Researcher: The target is EthD, an ethyl tert-butyl ether degradation protein from Hirsutella, or possibly one domain of it. Its sequence: MPAIVMITYARSPDLQFNHSHYYSTHMPLCNQKWAKYGFQSWDVVEMTEDSPYALMCVMRWTSMEAYQKAMQEEGAEIMADIKNFTNVRPVALKGTVKEQWSAGK

The binder is a nanobody, numbered sequentially rather than by an antibody scheme. It starts as: QVQLVESGGGLAKPGGSLRLSCVATGTGFRPFEMGWYRQAPGKDRELVAEISANGSAKYADSVKGRFTISRDDAKNAVYLQMSDLKSEDTAVYYCNIEAFRTGSDVEEFYDYWGQGTRVTVSS

Co-folded model of the target and the binder:
Amino acid sequence: MPAIVMITYARSPDLQFNHSHYYSTHMPLCNQKWAKYGFQSWDVVEMTEDSPYALMCVMRWTSMEAYQKAMQEEGAEIMADIKNFTNVRPVALKGTVKEQWSAGK
Amino acid sequence: QVQLVESGGGLAKPGGSLRLSCVATGTGFRPFEMGWYRQAPGKDRELVAEISANGSAKYADSVKGRFTISRDDAKNAVYLQMSDLKSEDTAVYYCNIEAFRTGSDVEEFYDYWGQGTRVTVSS
């Protein structure tokens, strides 16, 4: 069953976030390392001002097992890069897709 | 549970060498950053060296060229080769390992610290 993993970065007055590094280095690193593990797509979302999160990355995977294997085998370098773009330790929220609907295609 | 086992500290003369070792025991975790910190009496704890999962190393200016950090991911171990030791290297050295666990609903990140190993450099 497909999985969604949401990587959240909490909003705070002390938040430091290097968007250039995130888009040009960190996310491409994820693409490179996880391409063979069923990593399907991602969206980086700037959250509205009333959100407790400043930014969220929504990742789509072929399965929860695919995500877990990708993290176990190729996650360490990606986790080590977080300090290069933010002073916040992200929180990963994850689940298995039970129902879905799409308007047109 | 994860425990860090440090070894290799002790007494050295100026110009001497020591090799610190730190092995993380336990299962179900994946180290992504490993390092050594030190704290001299009356001073704040400071970074000595750190090594990322891709093998990239960073060093404090005070030890660059004299100390070498390395890691062995098969053993979940990190090492610090200290050469050309100086009296200002006298401190308690702490191993630090940053790791994550998978297989739960929420990814958990951990900072593990050793209890410290004393290095004394004196004539």
């Amino acid at each position: 069953m497909p999985a969604i993993v949401m990587i959240t970065y909490a909003r705070s007055p002390d938040l430091q976030f290097n968007h250039s590094h995130y888009y040009s280095t960190h996310m491409p690193l994820c693409n490179q390392k996880w391409a063979k593990y069923g990593f399907q797509s991602w969206d980086v979302v700037e959250m509205t001002e009333d959100s407790p999160y400043a930014l969220m990355c929504v990742m789509r995977w072929t399965s929860m097992e695919a995500y877990q294997k990708a993290m176990q085998e190729e996650g360490a370098e990606i986790m080590a890069d977080i300090k290069n773009f933010t002073n916040v330790r992200p929180v990963a929220l994850k689940g298995t897709v039970k129902e879905q609907w799409s308007a047109g295609k | 549970q994860v425990q860090l086992v440090e070894s290799g500290g002790g007494l050295a003369k100026p110009g001497g060498s020591l090799r610190l070792s730190c092995v993380a025991t336990g299962t179900g975790f994946r180290p992504f950053e490993m390092g050594w910190y030190r704290q001299a009496p009356g001073k704040d704890r400071e970074l000595v060296a750190e090594i990322s999962a891709n093998g990239s190393a960073k060093y404090a200016d005070s030890v660059k060229g004299r100390f070498t950090i390395s890691r062995d991911d098969a053993k979940n171990a990190v090492y610090l080769q200290m050469s050309d030791l100086k009296s200002e290297d006298t401190a308690v050295y702490y191993c630090n390992i940053e790791a994550f666990r998978t297989g739960s609903d929420v990814e958990e990140f951990y900072d593990y610290w050793g209890q410290g190993t004393r290095v004394t450099v004196s004539s």

Where is the site?

Modeller: It spans the target's helical stretch from Y67 to K83 and the loop and strand from R89 to K94. All structures and binding outcomes here are computed, not measured. Each design is compared with the baseline, the best one so far.

Researcher: Do N54T and Y110F together strengthen binding?

Modeller: No, predicted binding weakens. The binder's N54, in CDR2, rests against the target's E77, while Y110 in CDR3 only grazes the target's R89. This design has no reliable pose, and I can't separate the two changes.

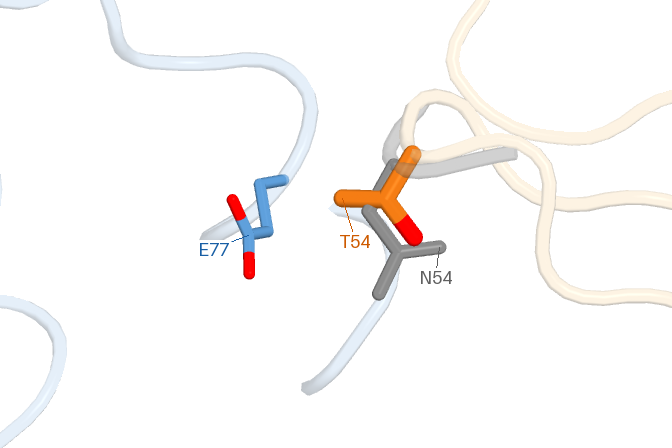
N54T beside the target's E77, with the old side chain gray, the new one orange and target residues blue. These views use one predicted model apiece and draw its polar contacts as dashes; the description keeps to bonds found in a majority of the models.

Researcher: How do F32P and F109K change binding?

Modeller: They are predicted to erode it severely. F32 in CDR1 lies against the target's A76, M79 and A80, and F109 in CDR3 against its M79 and R89. Proline constrains the backbone and lysine brings positive charge near R89, so either could explain the uncertain pose.

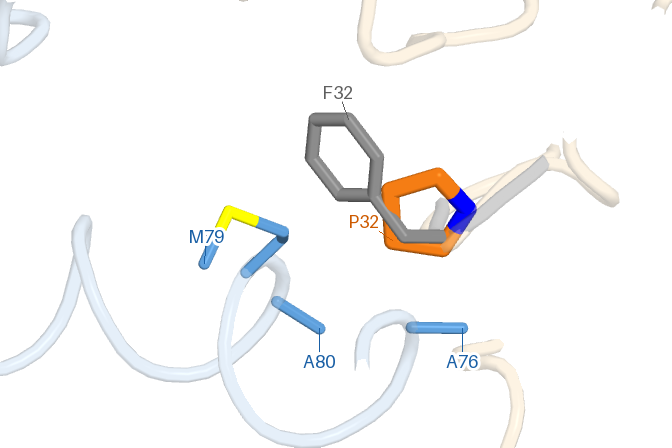
F32P laid onto the baseline pose, with the target's A76, M79 and A80.

Researcher: Do G103R and Y110H damage binding?

Modeller: They do; modelled binding suffers. In CDR3, G103 only brushes the target's Q68, as Y110 does its R89, and the variant finds no convincing placement. Such faint contacts don't explain the loss.

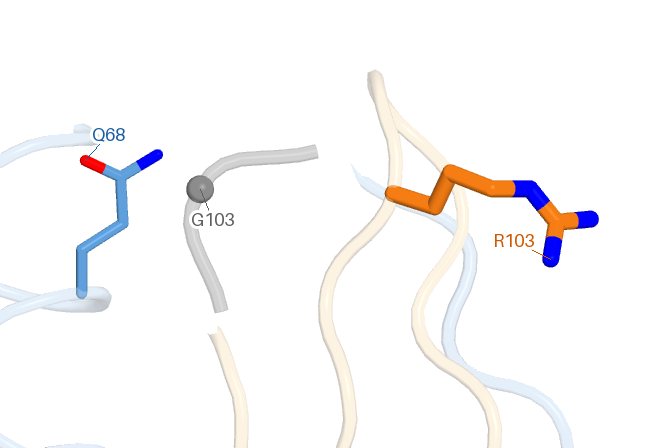
G103R laid onto the baseline pose, with the target's Q68.

Researcher: Are N54H and D105E neutral together?

Modeller: No, they're predicted to be detrimental. Histidine puts a ring where N54 meets the target's E77, and glutamate lengthens a CDR3 side chain that hardly reaches the target's K94. Without a dependable pose, the cause stays open.

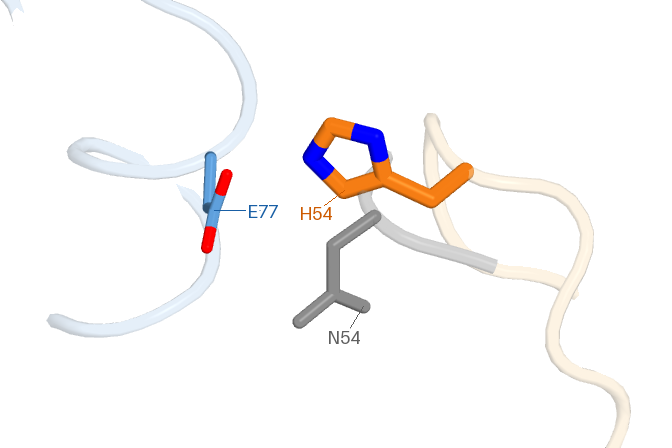
N54H beside the target's E77.

Researcher: Up, down or flat after F100S?

Modeller: Down, in the prediction. F100 in CDR3 covers the target's M71, G75, A76 and M79, a largely nonpolar patch. Small, polar serine probably leaves it uncovered, and no clear pose emerges.

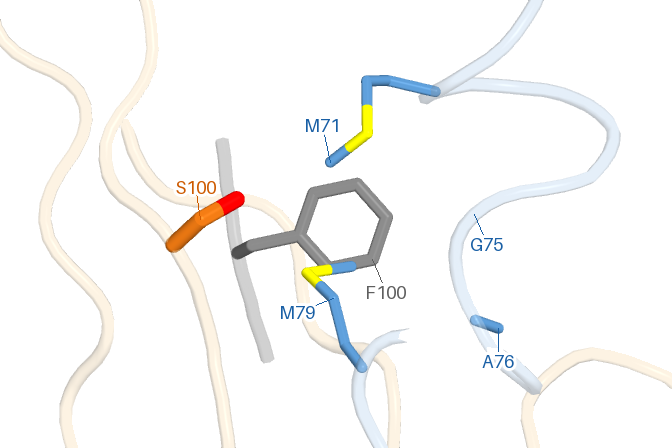
F100S with the target's M71, G75, A76 and M79.

Researcher: Does F109R give stronger binding?

Modeller: No, computed binding weakens sharply and the pose becomes uncertain. Arginine gives up the ring lying against the target's M79 and R89, and its charge may repel R89.

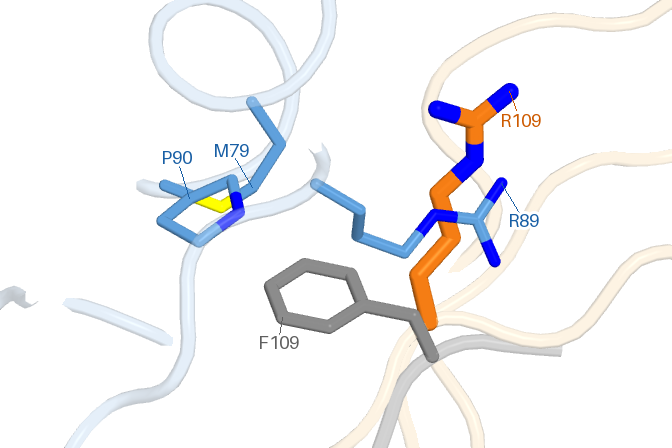
F109R laid onto the baseline pose, with the target's M79, R89 and P90.

Researcher: What does F109N do?

Modeller: It erodes predicted binding, though less than arginine, and again leaves the pose unsettled. Asparagine is uncharged, so repulsion can't be the whole story. Losing the ring against the target's M79 and R89 likely matters in itself.

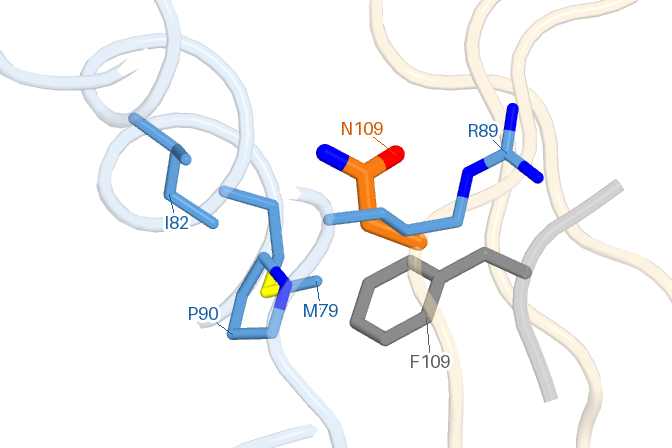
F109N with the target's M79, I82, R89 and P90.

Researcher: Does T102I harm binding?

Modeller: It doesn't; predicted binding improves, and this becomes the baseline. T102 in CDR3 only skims the target's M71 and Q72, whereas isoleucine packs against Q72. The larger nonpolar side chain seems to fit more snugly, even though the binder's D111 loses its salt bridge to the target's R89.

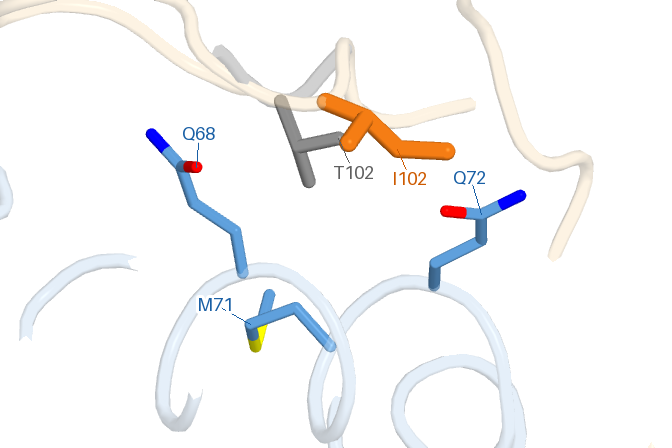
T102I with the target's Q68, M71 and Q72.

Researcher: Is A53K a neutral change?

Modeller: No, it's strongly detrimental in the model. A53 in CDR2 sits against the target's A76 and E77. Lysine could in principle pair with E77, but no credible pose results, perhaps because the space suits only a small side chain.

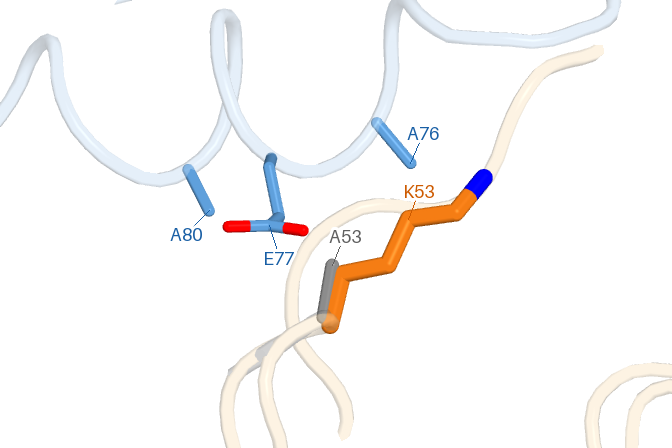
A53K laid onto the baseline pose, with the target's A76, E77 and A80.

Researcher: And binding after Y110F alone: up, down or flat?

Modeller: Roughly flat, as predicted, so the baseline keeps tyrosine. The faint contact with the target's R89 fades, while the binder's E107 gains one with the target's Y67. The hydroxyl looks dispensable. That casts suspicion on N54T in the earlier pair, although the baseline has since changed.

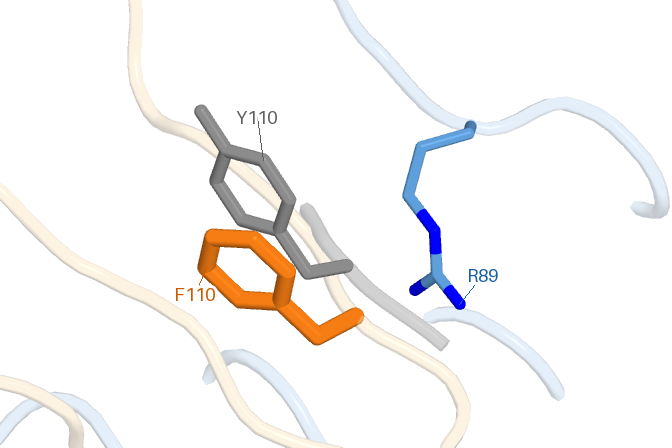
Y110F beside the target's R89.

Researcher: Does I102Q bind more strongly than the baseline?

Modeller: No, predicted binding falls steeply, with no trustworthy pose. Glutamine replaces the isoleucine resting on the target's Q72 with a flexible, polar side chain. Taken with the threonine result, this suggests a preference for nonpolar packing.

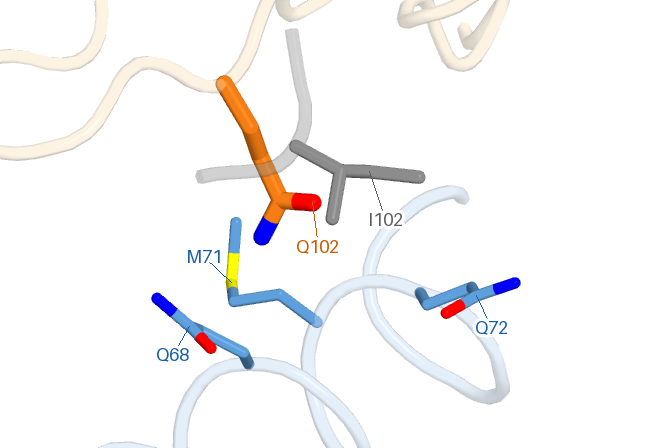
I102Q laid onto the baseline pose, with the target's Q68, M71 and Q72.

Researcher: How do N54L and V106F affect binding?

Modeller: They erode modelled binding badly, and the placement becomes unclear. Leucine removes a polar group beside the target's E77. Phenylalanine may crowd the target's V91, A92 and L93, which V106 in CDR3 touches only lightly. Either could be responsible.

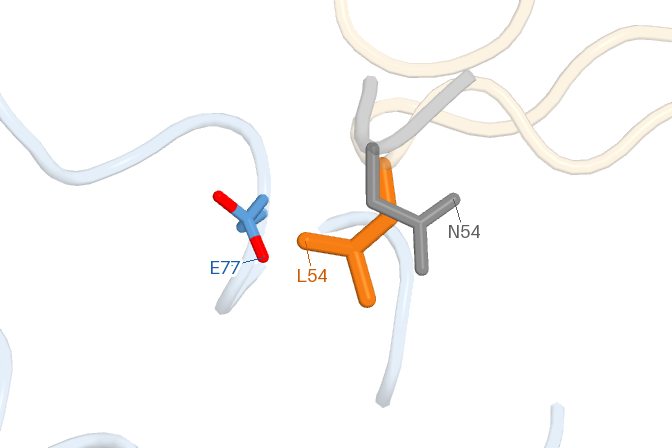
N54L laid onto the baseline pose, with the target's E77.

Researcher: Does E33F damage binding?

Modeller: It does; predicted binding suffers greatly. E33 in CDR1 forms a salt bridge with the target's K83, which phenylalanine cannot do. The lost charge or the added bulk could explain why no firm pose appears.

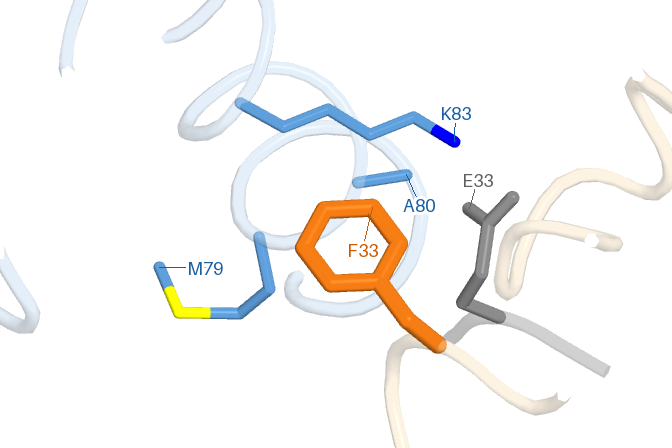
E33F with the target's M79, A80 and K83.

Researcher: Is F100I neutral?

Modeller: No, it's predicted to be very detrimental, more so than serine, and the pose is unresolved. Being nonpolar apparently isn't enough. The target's patch from M71 to M79 may need a broad, flat ring, though the contacts don't explain why serine fares less badly.

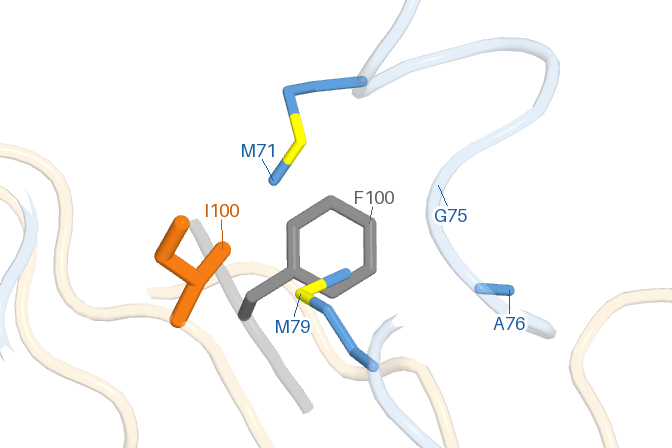
F100I with the target's M71, G75, A76 and M79.

Researcher: Up, down or flat after R30I and E107D?

Modeller: Far up in the prediction, and both enter the baseline. In CDR1, R30 hydrogen-bonds to the target's Q72 backbone, whereas I30 packs against its M71, G75, A76 and M79. In CDR3, E107 has by now no stable contact. The shorter D107 hydrogen-bonds to the target's Y67, forms a salt bridge with K94, pairs backbone to backbone with A92, and packs against A92 and K94.

The pose also shifts. The binder's F32 leaves the target's A76 and A80 for K83 and R89, and at K83 a hydrogen bond from the binder's S52 replaces the salt bridge from its E50. Both changes look chemically suitable, but neither can take the credit alone.

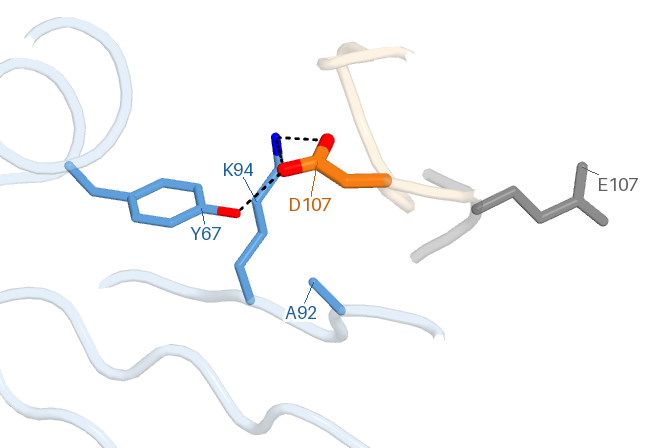
E107D, with the old binder laid onto the new pose, beside the target's Y67, A92 and K94.

Researcher: Does F32T strengthen binding?

Modeller: Yes, stronger binding is predicted, making this the baseline. F32 lies against the target's M79, K83 and R89, while the smaller threonine sits on M79 and A80, perhaps letting the loops settle. The binder's F29 gains a backbone hydrogen bond to the target's Q72, and its A53 meets A76. I30 loses touch with the target's G75 and M79, and the binder's E98 takes over from E33 in pairing with K83.

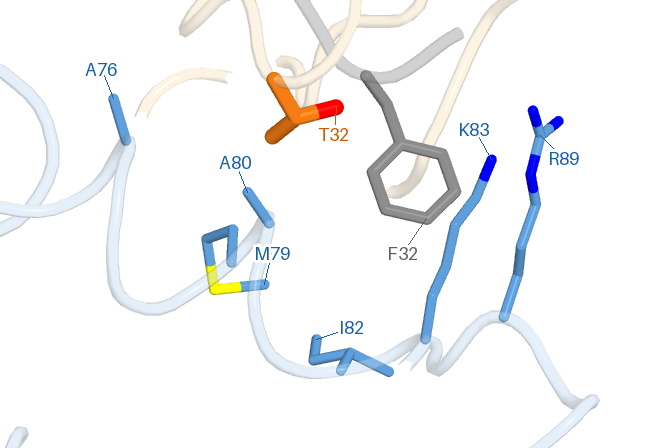
F32T with the target's A76, M79, A80, I82, K83 and R89.

Researcher: Which design is best overall?

Modeller: The one carrying R30I, F32T, T102I and E107D. It is predicted to bind far better than the start, with a confidently modelled interface. Its sequence: QVQLVESGGGLAKPGGSLRLSCVATGTGFIPTEMGWYRQAPGKDRELVAEISANGSAKYADSVKGRFTISRDDAKNAVYLQMSDLKSEDTAVYYCNIEAFRIGSDVDEFYDYWGQGTRVTVSS

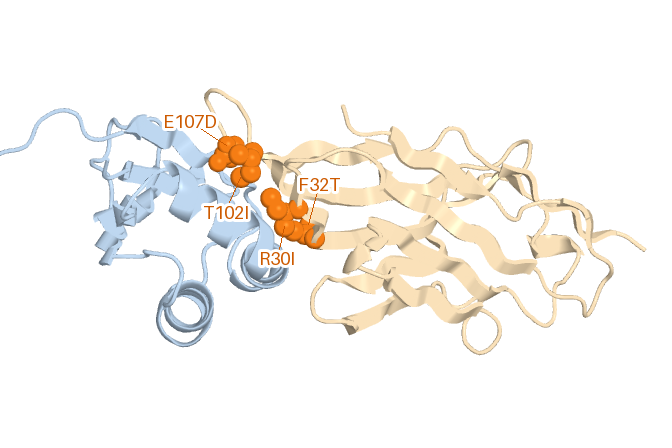
The whole final complex, target pale blue and binder pale orange, with side chains that differ from the start as orange spheres.

Researcher: So what does this target want from a binder?

Modeller: The predictions favor nonpolar cover around the target's M71 and M79, with aromatic rings at binder positions 100 and 109 and isoleucine at 102 and, less certainly, 30. Compact side chains suit 32 and 53, near the target's A80 and A76. Acidic residues meet the target's positive charges: E98 pairs with K83 and R89, D111 with R89, and D107 with K94, beside its backbone link to A92.

The predictions argue against replacing either ring, or placing a polar residue at 102, lysine at 53 or phenylalanine at 33. Keeping N54 is prudent, though it is only ever changed alongside another residue.